Editing a minibinder against a Bacillaceae SRPBCC family protein

Target, an SRPBCC family protein from Bacillaceae: MKKWKKEILINAPIEYVWQFFYGNLHKKKMIFPKVIDENIIKQTDQVVGSVITQTYQNGSLNEQYELTIKKYKDEQNYKSYQESFILNDRFRMTIEYELENQNEITTKFIYTSINKPKNILLSIFQLFGNSDVVDRFMSRTKETIETAYKNEEA

Starting design, a 70-residue minibinder: MSEILFSILFSGYSEEEQEEIRELMRELASEDDDDYIAIYLFVMGAKNLEEVKEEIKKAVSTKRFLMDPI

Predicted structure:
């Protein structure tokens, strides 16, 4: 099992930042450019237990993944969204996005990723992972959202 | 080193079948040893040529996803 947890400050209000993680596919694609399309398969009243499919550009491969929403919270000062899927029958992938209000113009973004191999031999795949990938993602997300926010303010 | 593992896994297939496997590996995998390691880990349980080809695709997909999921 491999777990990453990283956080970064985004200079934008929490309600604006949240649009990039839930409810707006156009904005979601700005921070997740490999996501080509998204369709709702099952929608629950509480959001938790909802199922979506994503079409994902994985290099030269176009692949579909079925994601189940495990956690969802949309509060004034705290928002969260956790999704889980099975990667090629080999890994359970769990990804959580959390937003904490810092002040009227600053949001803390917390990213958590957990990769569980289905058998112990697959743990060698942890050697393929690069810790810098998460850092680059966090920085690009910050820059993308802040740039978009400033352009909308102008 | 990858030729030793290839022989262990696929010597039971015909020469024509082995060439099909090599062509698929060349098409999907880079020249990188990491792709070959992923492939071999996935194909160890495959029972026929069709399963081997499917597992090669899954191995490359999994490795690429884990290296650059975003």
């Amino acid at each position: 099992m491999k777990k990453w947890k990283k956080e970064i400050l985004i200079n934008a209000p929490i309600e604006y930042v949240w649009q990039f993680f839930y409810g707006n596919l156009h904005k979601k694609k700005m921070i997740f450019p490999k996501v080509i399309d998204e369709n709702i398969i099952k929608q629950t009243d509480q959001v938790v237990g909802s199922v979506i499919t994503q079409t994902y550009q994985n290099g030269s491969l176009n692949e579909q993944y079925e994601l189940t929403i495990k956690k969802y919270k949309d509060e004034q000062n705290y928002k969260s969204y956790q999704e889980s899927f099975i990667l090629n029958d080999r890994f359970r992938m769990t990804i959580e996005y959390e937003l904490e209000n810092q002040n009227e113009i600053t949001t803390k973004f917390i990213y958590t990723s957990i990769n569980k191999p289905k058998n112990i031999l697959l743990s060698i795949f942890q050697l393929f992972g690069n810790s810098d990938v998460v850092d680059r993602f966090m920085s690009r997300t910050k820059e993308t959202i802040e740039t978009a926010y400033k352009n909308e303010e102008a | 080193m990858s030729e030793i593992l290839f022989s262990i896994l696929f010597s039971g297939y015909s020469e024509e079948e082995q060439e099909e496997i090599r062509e698929l590996m060349r098409e999907l995998a880079s020249e990188d040893d990491d792709d070959y390691i992923a492939i071999y880990l996935f194909v160890m349980g495959a029972k026929n040529l069709e399963e081997v080809k499917e597992e090669i695709k899954k191995a490359v997909s999994t490795k690429r996803f884990l290296m650059d999921p975003i």

The starting design met the target through helix 3, helix 4 and its C-terminal tail. Binder helix 3 lay against target F125 and F128, while binder F65 and L66, on helix 4, reached into a hydrophobic patch that included target Y56, F85, L87, F91 and M93. Polar residues on helix 4 engaged target N88, D89 and R90, and the tail extended to target K34 and F137.

All structures and binding outcomes here were predicted by computation, and none was measured. Each candidate was made from the best design so far, called the parent.

Candidate 1. Against the parent, the M67F and I70L variant roughly tied on predicted affinity. At the end of binder helix 4, phenylalanine rested on target F128 as methionine had. In the tail, L70 kept the isoleucine's contacts with target Y111 and F137, adding target F32 and a backbone hydrogen bond to target R140. Both swaps preserved hydrophobic character, and the added contacts brought no evident benefit. The starting design remained the parent.

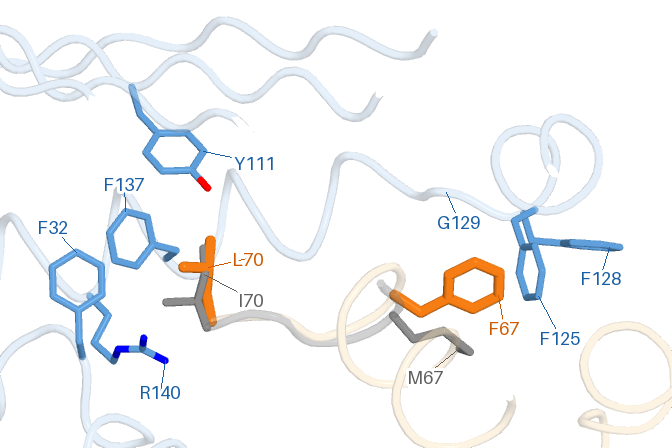
M67F and I70L near target F32, Y111, F128, F137 and R140, with old side chains in gray, new ones in orange and target residues in blue. Each close-up shows one of several predicted models, with close polar atoms joined by dashes; the description keeps to bonds found in a majority of the models.

Candidate 2. The variant carrying L66F and I70V was predicted to bind more strongly than the parent. Binder L66 had touched target L87, F91, M93 and F125; the phenylalanine kept target F91 and F125 and reached target N115 and Q126. A broad ring plausibly suited these aromatic neighbors better. Binder V70 traded target Y111 for F32, stayed on target F137 and gained a backbone hydrogen bond to target K34. Either edit could have contributed, and both were carried forward.

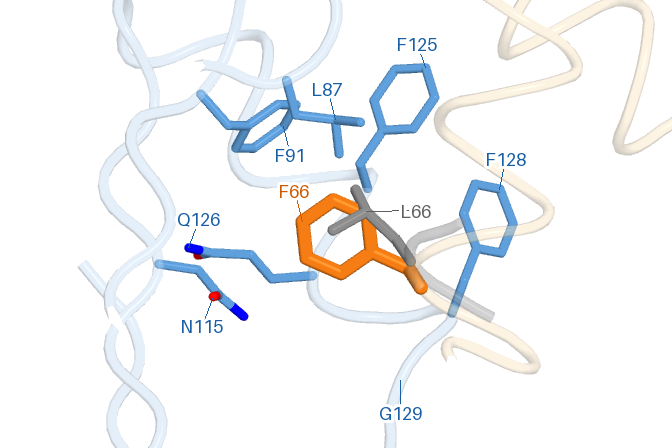
L66F among target L87, F91, N115, F125 and Q126.

Candidate 3. With L41M, F42E and D68W, affinity was expected to fall sharply. In the parent, L41 and F42 on binder helix 3 covered target I124, F125 and R90, and binder D68 formed a salt bridge with target K34. The variant could not be placed reliably, so its contacts were unknown. Putting a charge beside target F125 and removing the tail's salt bridge were both plausible costs. The parent was kept.

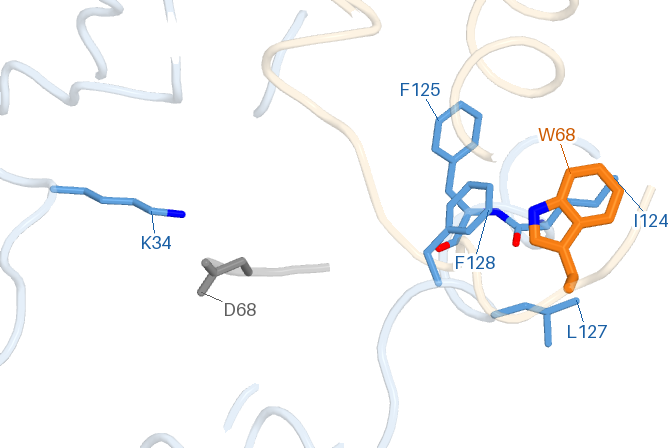
D68W, with the variant laid onto the parent's pose and target K34, I124, F125 and F128 drawn.

Candidate 4. K63Y and F66L made the binder far less sticky toward the target in the model. On helix 4, tyrosine leaned on target F128 just as lysine had. Returning binder position 66 to leucine kept target F91 and F125 and picked up target M93, but gave up target N115 and Q126. This fitted a preference for a ring at 66, although the tyrosine might have shared the blame for so large a drop. Neither edit was retained.

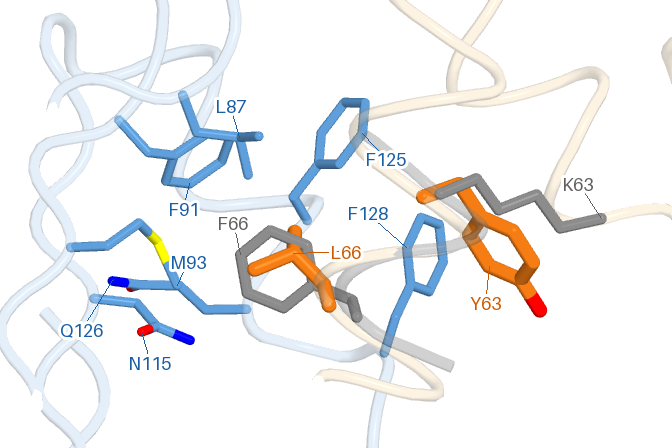
F66L and K63Y beside target F91, M93, N115, F125, Q126 and F128.

Candidate 5. Taken together, F42V, R64Q and F65I appeared to strongly disfavor predicted binding. Binder F65 had nestled among target Y56, F85, L87 and M93, binder F42 had lain against target R90 and F125, and binder R64 had hydrogen-bonded to the backbone of target N58. No dependable arrangement emerged for the variant. Replacing both rings with smaller, beta-branched side chains may have underfilled the interface and weakened the helices. The edits were dropped.

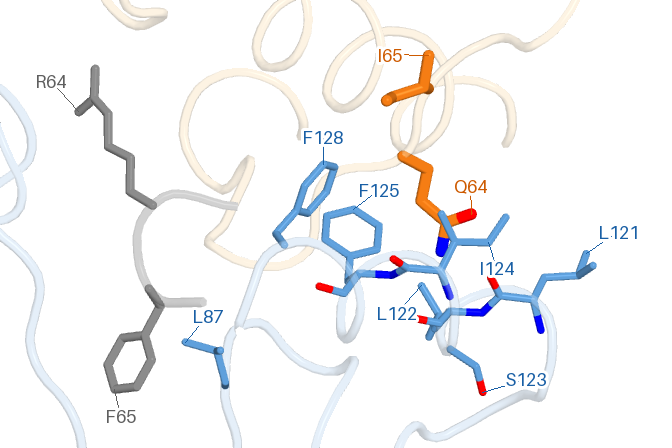
F65I and R64Q, superimposed on the parent's pose, with target L87, I124, F125 and F128.

Candidate 6. The D34L, T62Y and R64N variant lost heavily to the parent on computed affinity. Binder T62 had served a double role, hydrogen-bonding to target N88 while fitting against target F91 and F125, and tyrosine may have been too large for that spot. Binder D34 had touched target F128, and binder R64 had engaged target N58. The new binding geometry was too uncertain to separate these effects, and the parent stood.

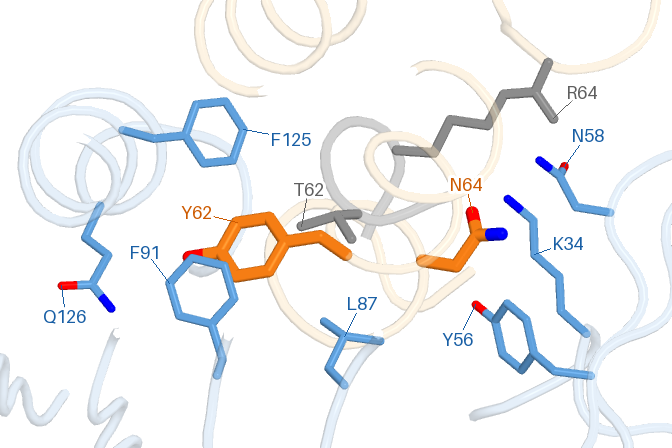
T62Y and R64N with target Y56, N58, L87, F91 and F125.

Candidate 7. The variant with L41A and F42L was modelled as binding much less strongly than the parent. These neighbors on binder helix 3 had shared target F125, with L41 also reaching target I124 and F42 also reaching target R90. The variant had no trustworthy placement. Both replacements were nonpolar but smaller, suggesting that this face of the helix needed bulk as well as hydrophobicity. Both were discarded.

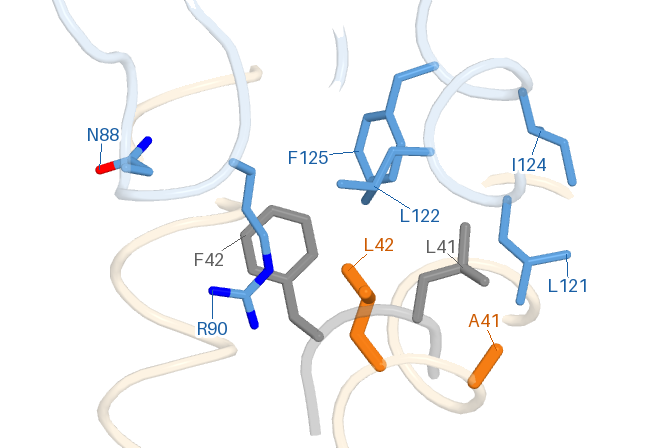
F42L and L41A, laid onto the parent's pose, with target R90, I124 and F125.

Candidate 8. After K57R and F65Y, affinity was expected to increase. On helix 4, K57 had only grazed target L61, and arginine found no lasting partner. The binder's new tyrosine kept the phenylalanine's contacts with target Y56, F85, L87 and M93 and added the target's own Y65. Nearby, binder S61 and R64 shifted hydrogen bonds to target N58 and S60, respectively. Fuller aromatic packing was a likely explanation, though F65Y was not tested alone. This candidate became the parent.

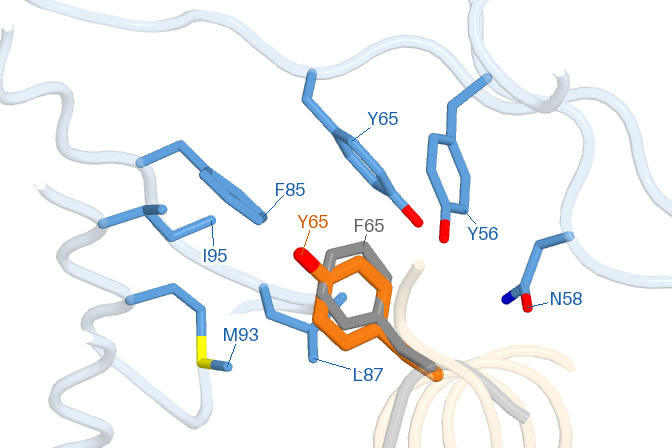
Binder F65Y among target Y56, Y65, F85, L87 and M93.

Candidate 9. P69D and V70P left the binder less sticky in the prediction. In the tail, P69 had made a backbone hydrogen bond to target Y56. Aspartate instead bonded through the backbone to target K34, touched target F137 and formed a salt bridge with target R140. Binder P70 kept target F137 and added target F32 and R140. These gains did not explain the decline; losing the link to target Y56 and the contact between binder Y65 and target Y65 may have outweighed them. The parent was unchanged.

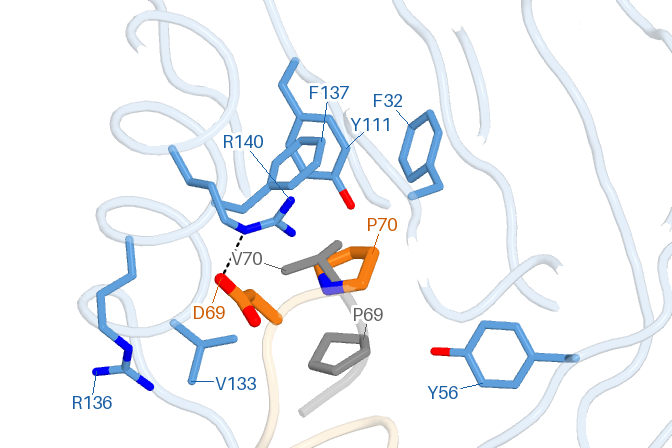
V70P and P69D near target F32, Y56, F137 and R140.

Candidate 10. As a pair, S61N and K63R appeared to work strongly against binding in the model. Binder S61, on helix 4, had hydrogen-bonded to target N58, E63 and N88. Asparagine kept the bond to target N88 and found target Y65, but lost those to target N58 and E63. Binder R63 lay on target F128 as lysine had. The compact serine probably fitted this polar cluster better, although a cost from arginine could not be excluded. Neither edit went forward.

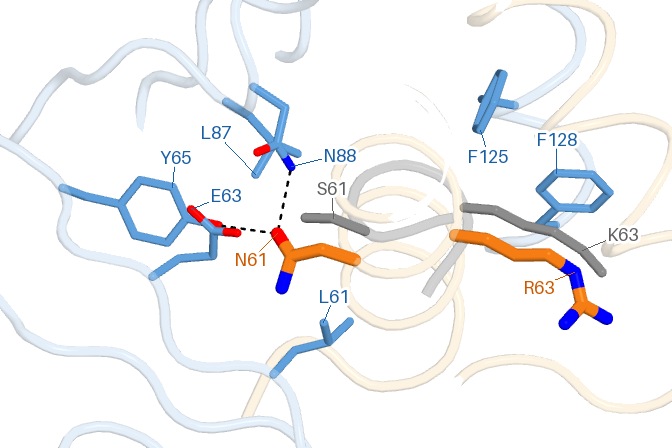
S61N and K63R with target E63, Y65, N88 and F128.

Candidate 11. Compared with the parent, the D68N and V70P variant lost on predicted affinity. Binder N68 retained the backbone hydrogen bond to target K34 but, being neutral, gave up the salt bridge. Proline at binder position 70 met target Y56, where valine had met target F137, and binder S61 lost its bonds to target N58. Either the missing charge or a more constrained tail could have been responsible. The parent was kept.

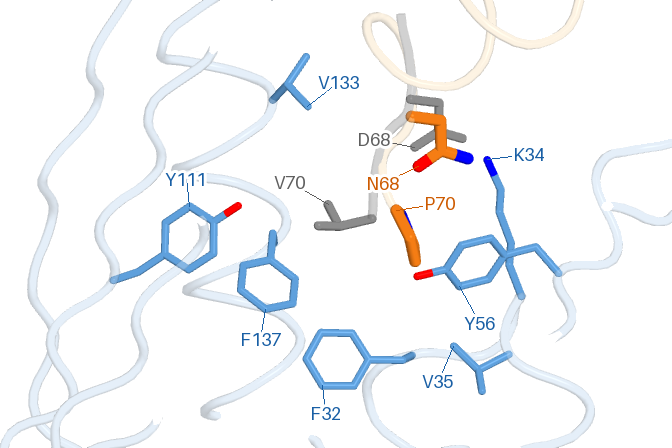
V70P and D68N near target K34, Y56 and F137.

Candidate 12. The T62F and D68W variant was computed to bind far more weakly than the parent. Its position on the target was unresolved. Phenylalanine could not supply the side-chain hydrogen bond that suited binder T62 to target N88, and tryptophan could not replace binder D68's salt bridge to target K34. The result echoed candidates 3 and 6, again suggesting that large rings were a poor match for these positions. Both edits were dropped.

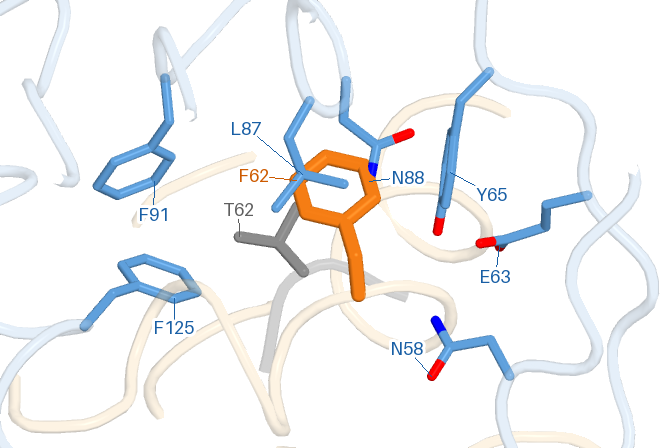
T62F, overlaid on the parent's pose, with target L87, N88, F91 and F125.

Candidate 13. With F66R, D68Y and P69I, a steep decrease in affinity was predicted. Binder F66 had been surrounded by target F91, M93, N115, F125 and Q126, a largely nonpolar setting where arginine's charge would probably be costly. The tail edits also replaced the residues holding target K34 and Y56. No reliable complex was obtained to show which change mattered most, and the parent stayed.

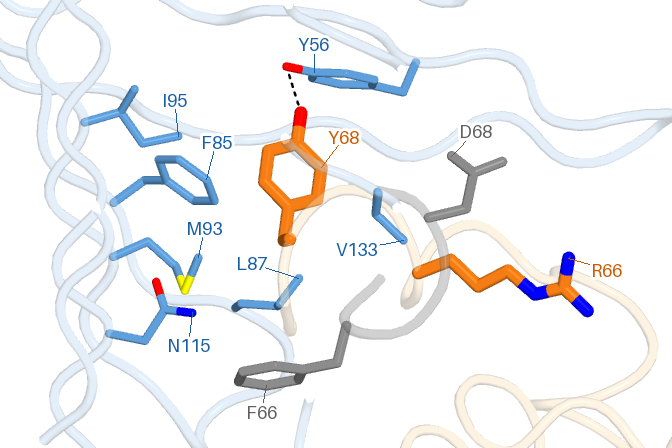
F66R and D68Y with target Y56, L87, M93, N115 and V133.

Candidate 14. D34A and L41V rendered the modelled binder much less sticky. On binder helix 3, D34 had rested against target F128, and L41 against target I124 and F125. Shorter side chains may have left this hydrophobic target helix poorly covered, but the variant's placement was too doubtful to check. The edits were not kept.

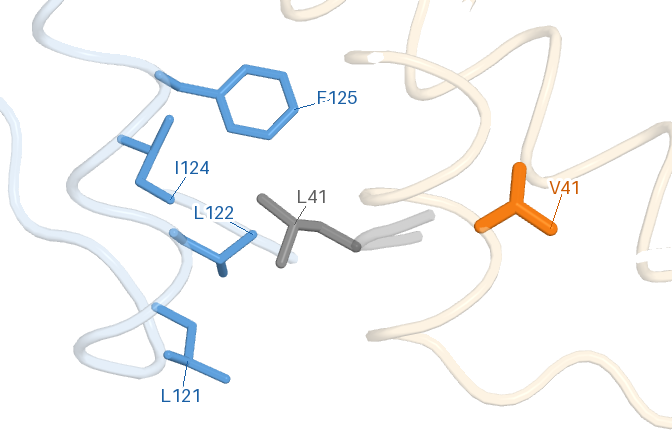
L41V, laid onto the parent's pose, with target L121, L122, I124 and F125.

Candidate 15. In combination, Y36F, Y40W and M44N appeared to favor predicted binding. None of these helix 3 positions had been in steady contact with the target. Now binder F36 lay on target F125 and F128, binder W40 spanned target R90, F91 and F125, and binder N44 hydrogen-bonded to target R90. Binder I39 and V43 also joined the interface, while binder D34 left target F128 and binder A38 and L41 left target F125. The helix seemed to present a different face, matching rings to the target's exposed phenylalanines. No single edit could be credited, and all three were carried forward.

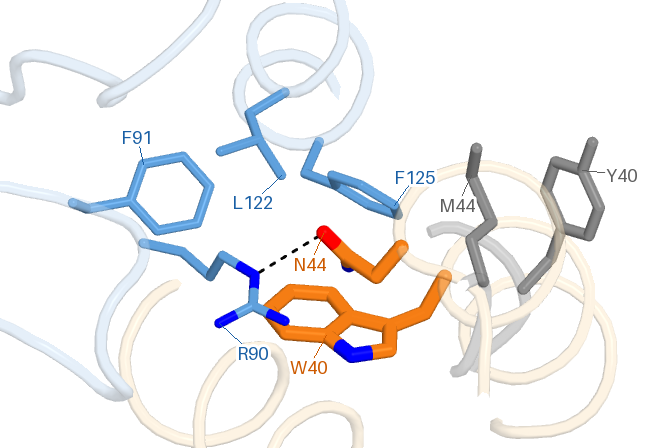
Y40W and M44N beside target R90, F91, L122 and F125.

Candidate 16. Against the new parent, the F36M and Y65S variant lost by a wide margin on computed affinity. Binder F36 had covered target F125 and F128, and binder Y65 had filled the patch formed by target Y56, Y65, F85, L87 and M93. The variant settled into no convincing arrangement. Serine probably left that patch underfilled, and flexible methionine may have been a poor substitute for a ring. The parent was retained.

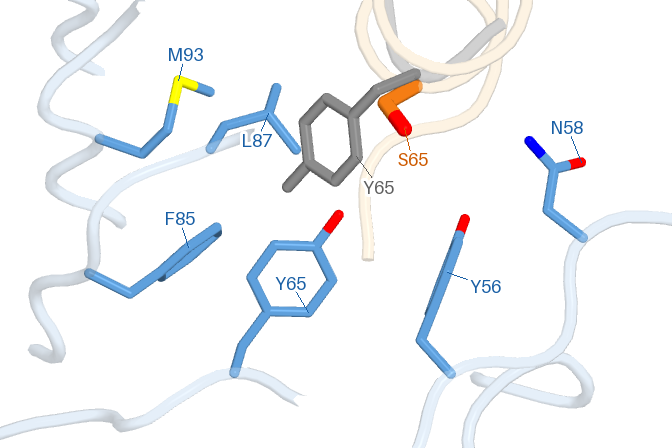
Binder Y65S with target Y56, Y65, F85, L87 and M93.

Candidate 17. The variant carrying I39V, F66V and D68N was predicted to bind far less strongly than the parent. Binder V39 preserved the contacts with target I124 and F125. Binder V66, however, lost target L87, F91, N115 and F125 and only brushed target W4, F128 and G129. Binder N68 lost both the salt bridge and the backbone bond to target K34. Binder Y65 also slipped off target Y56, and binder M67 off target F128, suggesting that the end of helix 4 had loosened along with the tail. The edits were discarded.

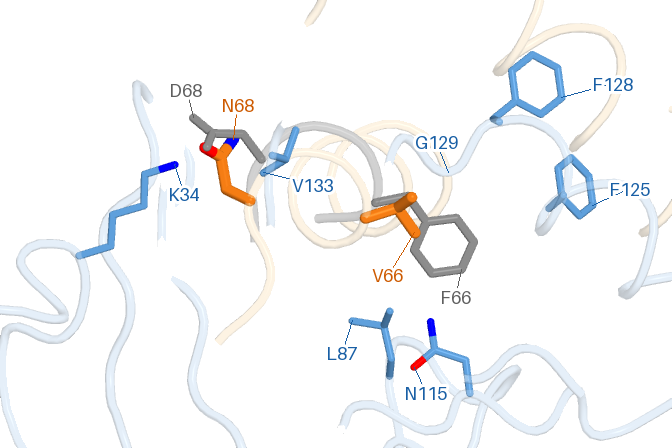
F66V and D68N with target K34, L87, N115, F125, F128 and G129.

The best design overall was candidate 15, whose predicted binding was far better than that of the starting design and whose interface was modelled with confidence. It carried Y36F, Y40W, M44N, K57R, F65Y, L66F and I70V.

Final sequence: MSEILFSILFSGYSEEEQEEIRELMRELASEDDDDFIAIWLFVNGAKNLEEVKEEIRKAVSTKRYFMDPV

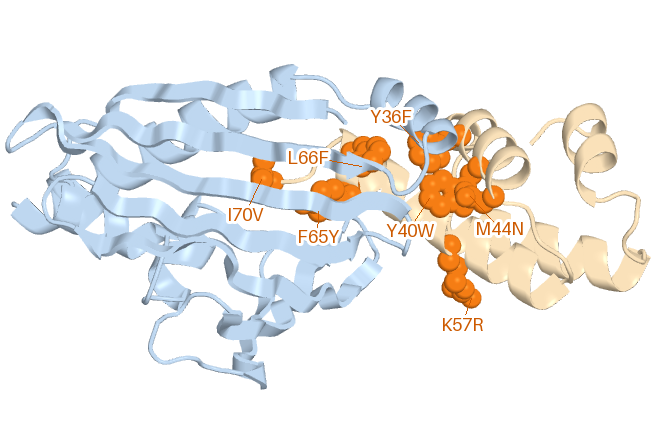
The whole final complex, with the target in pale blue, the binder in pale orange and side chains that differ from the start as orange spheres.

Because every candidate combined edits, the preferences of individual positions remained inferences. The predictions favored aromatic side chains in two areas of the binder. On helix 4, tyrosine at 65 and phenylalanine at 66 filled the hydrophobic surface running from target Y56 through L87 to F125. On helix 3, F36 and W40, supported by I39 and V43, covered the target helix around F125, with binder N44 offering a hydrogen bond to target R90.

Around that core, the predictions favored small hydroxyl residues at binder 61 and 62 facing target N88, aspartate at binder 68 for target K34, and a tail with proline at 69 and an aliphatic residue at 70. Binder E55 and K58 formed salt bridges with target R90 and D89 but were never varied. The combinations to avoid were those that shrank binder 65 or 66, put a charge at 66, enlarged 61 or 62, neutralized 68, placed proline at 70, or trimmed the contacting face of helix 3.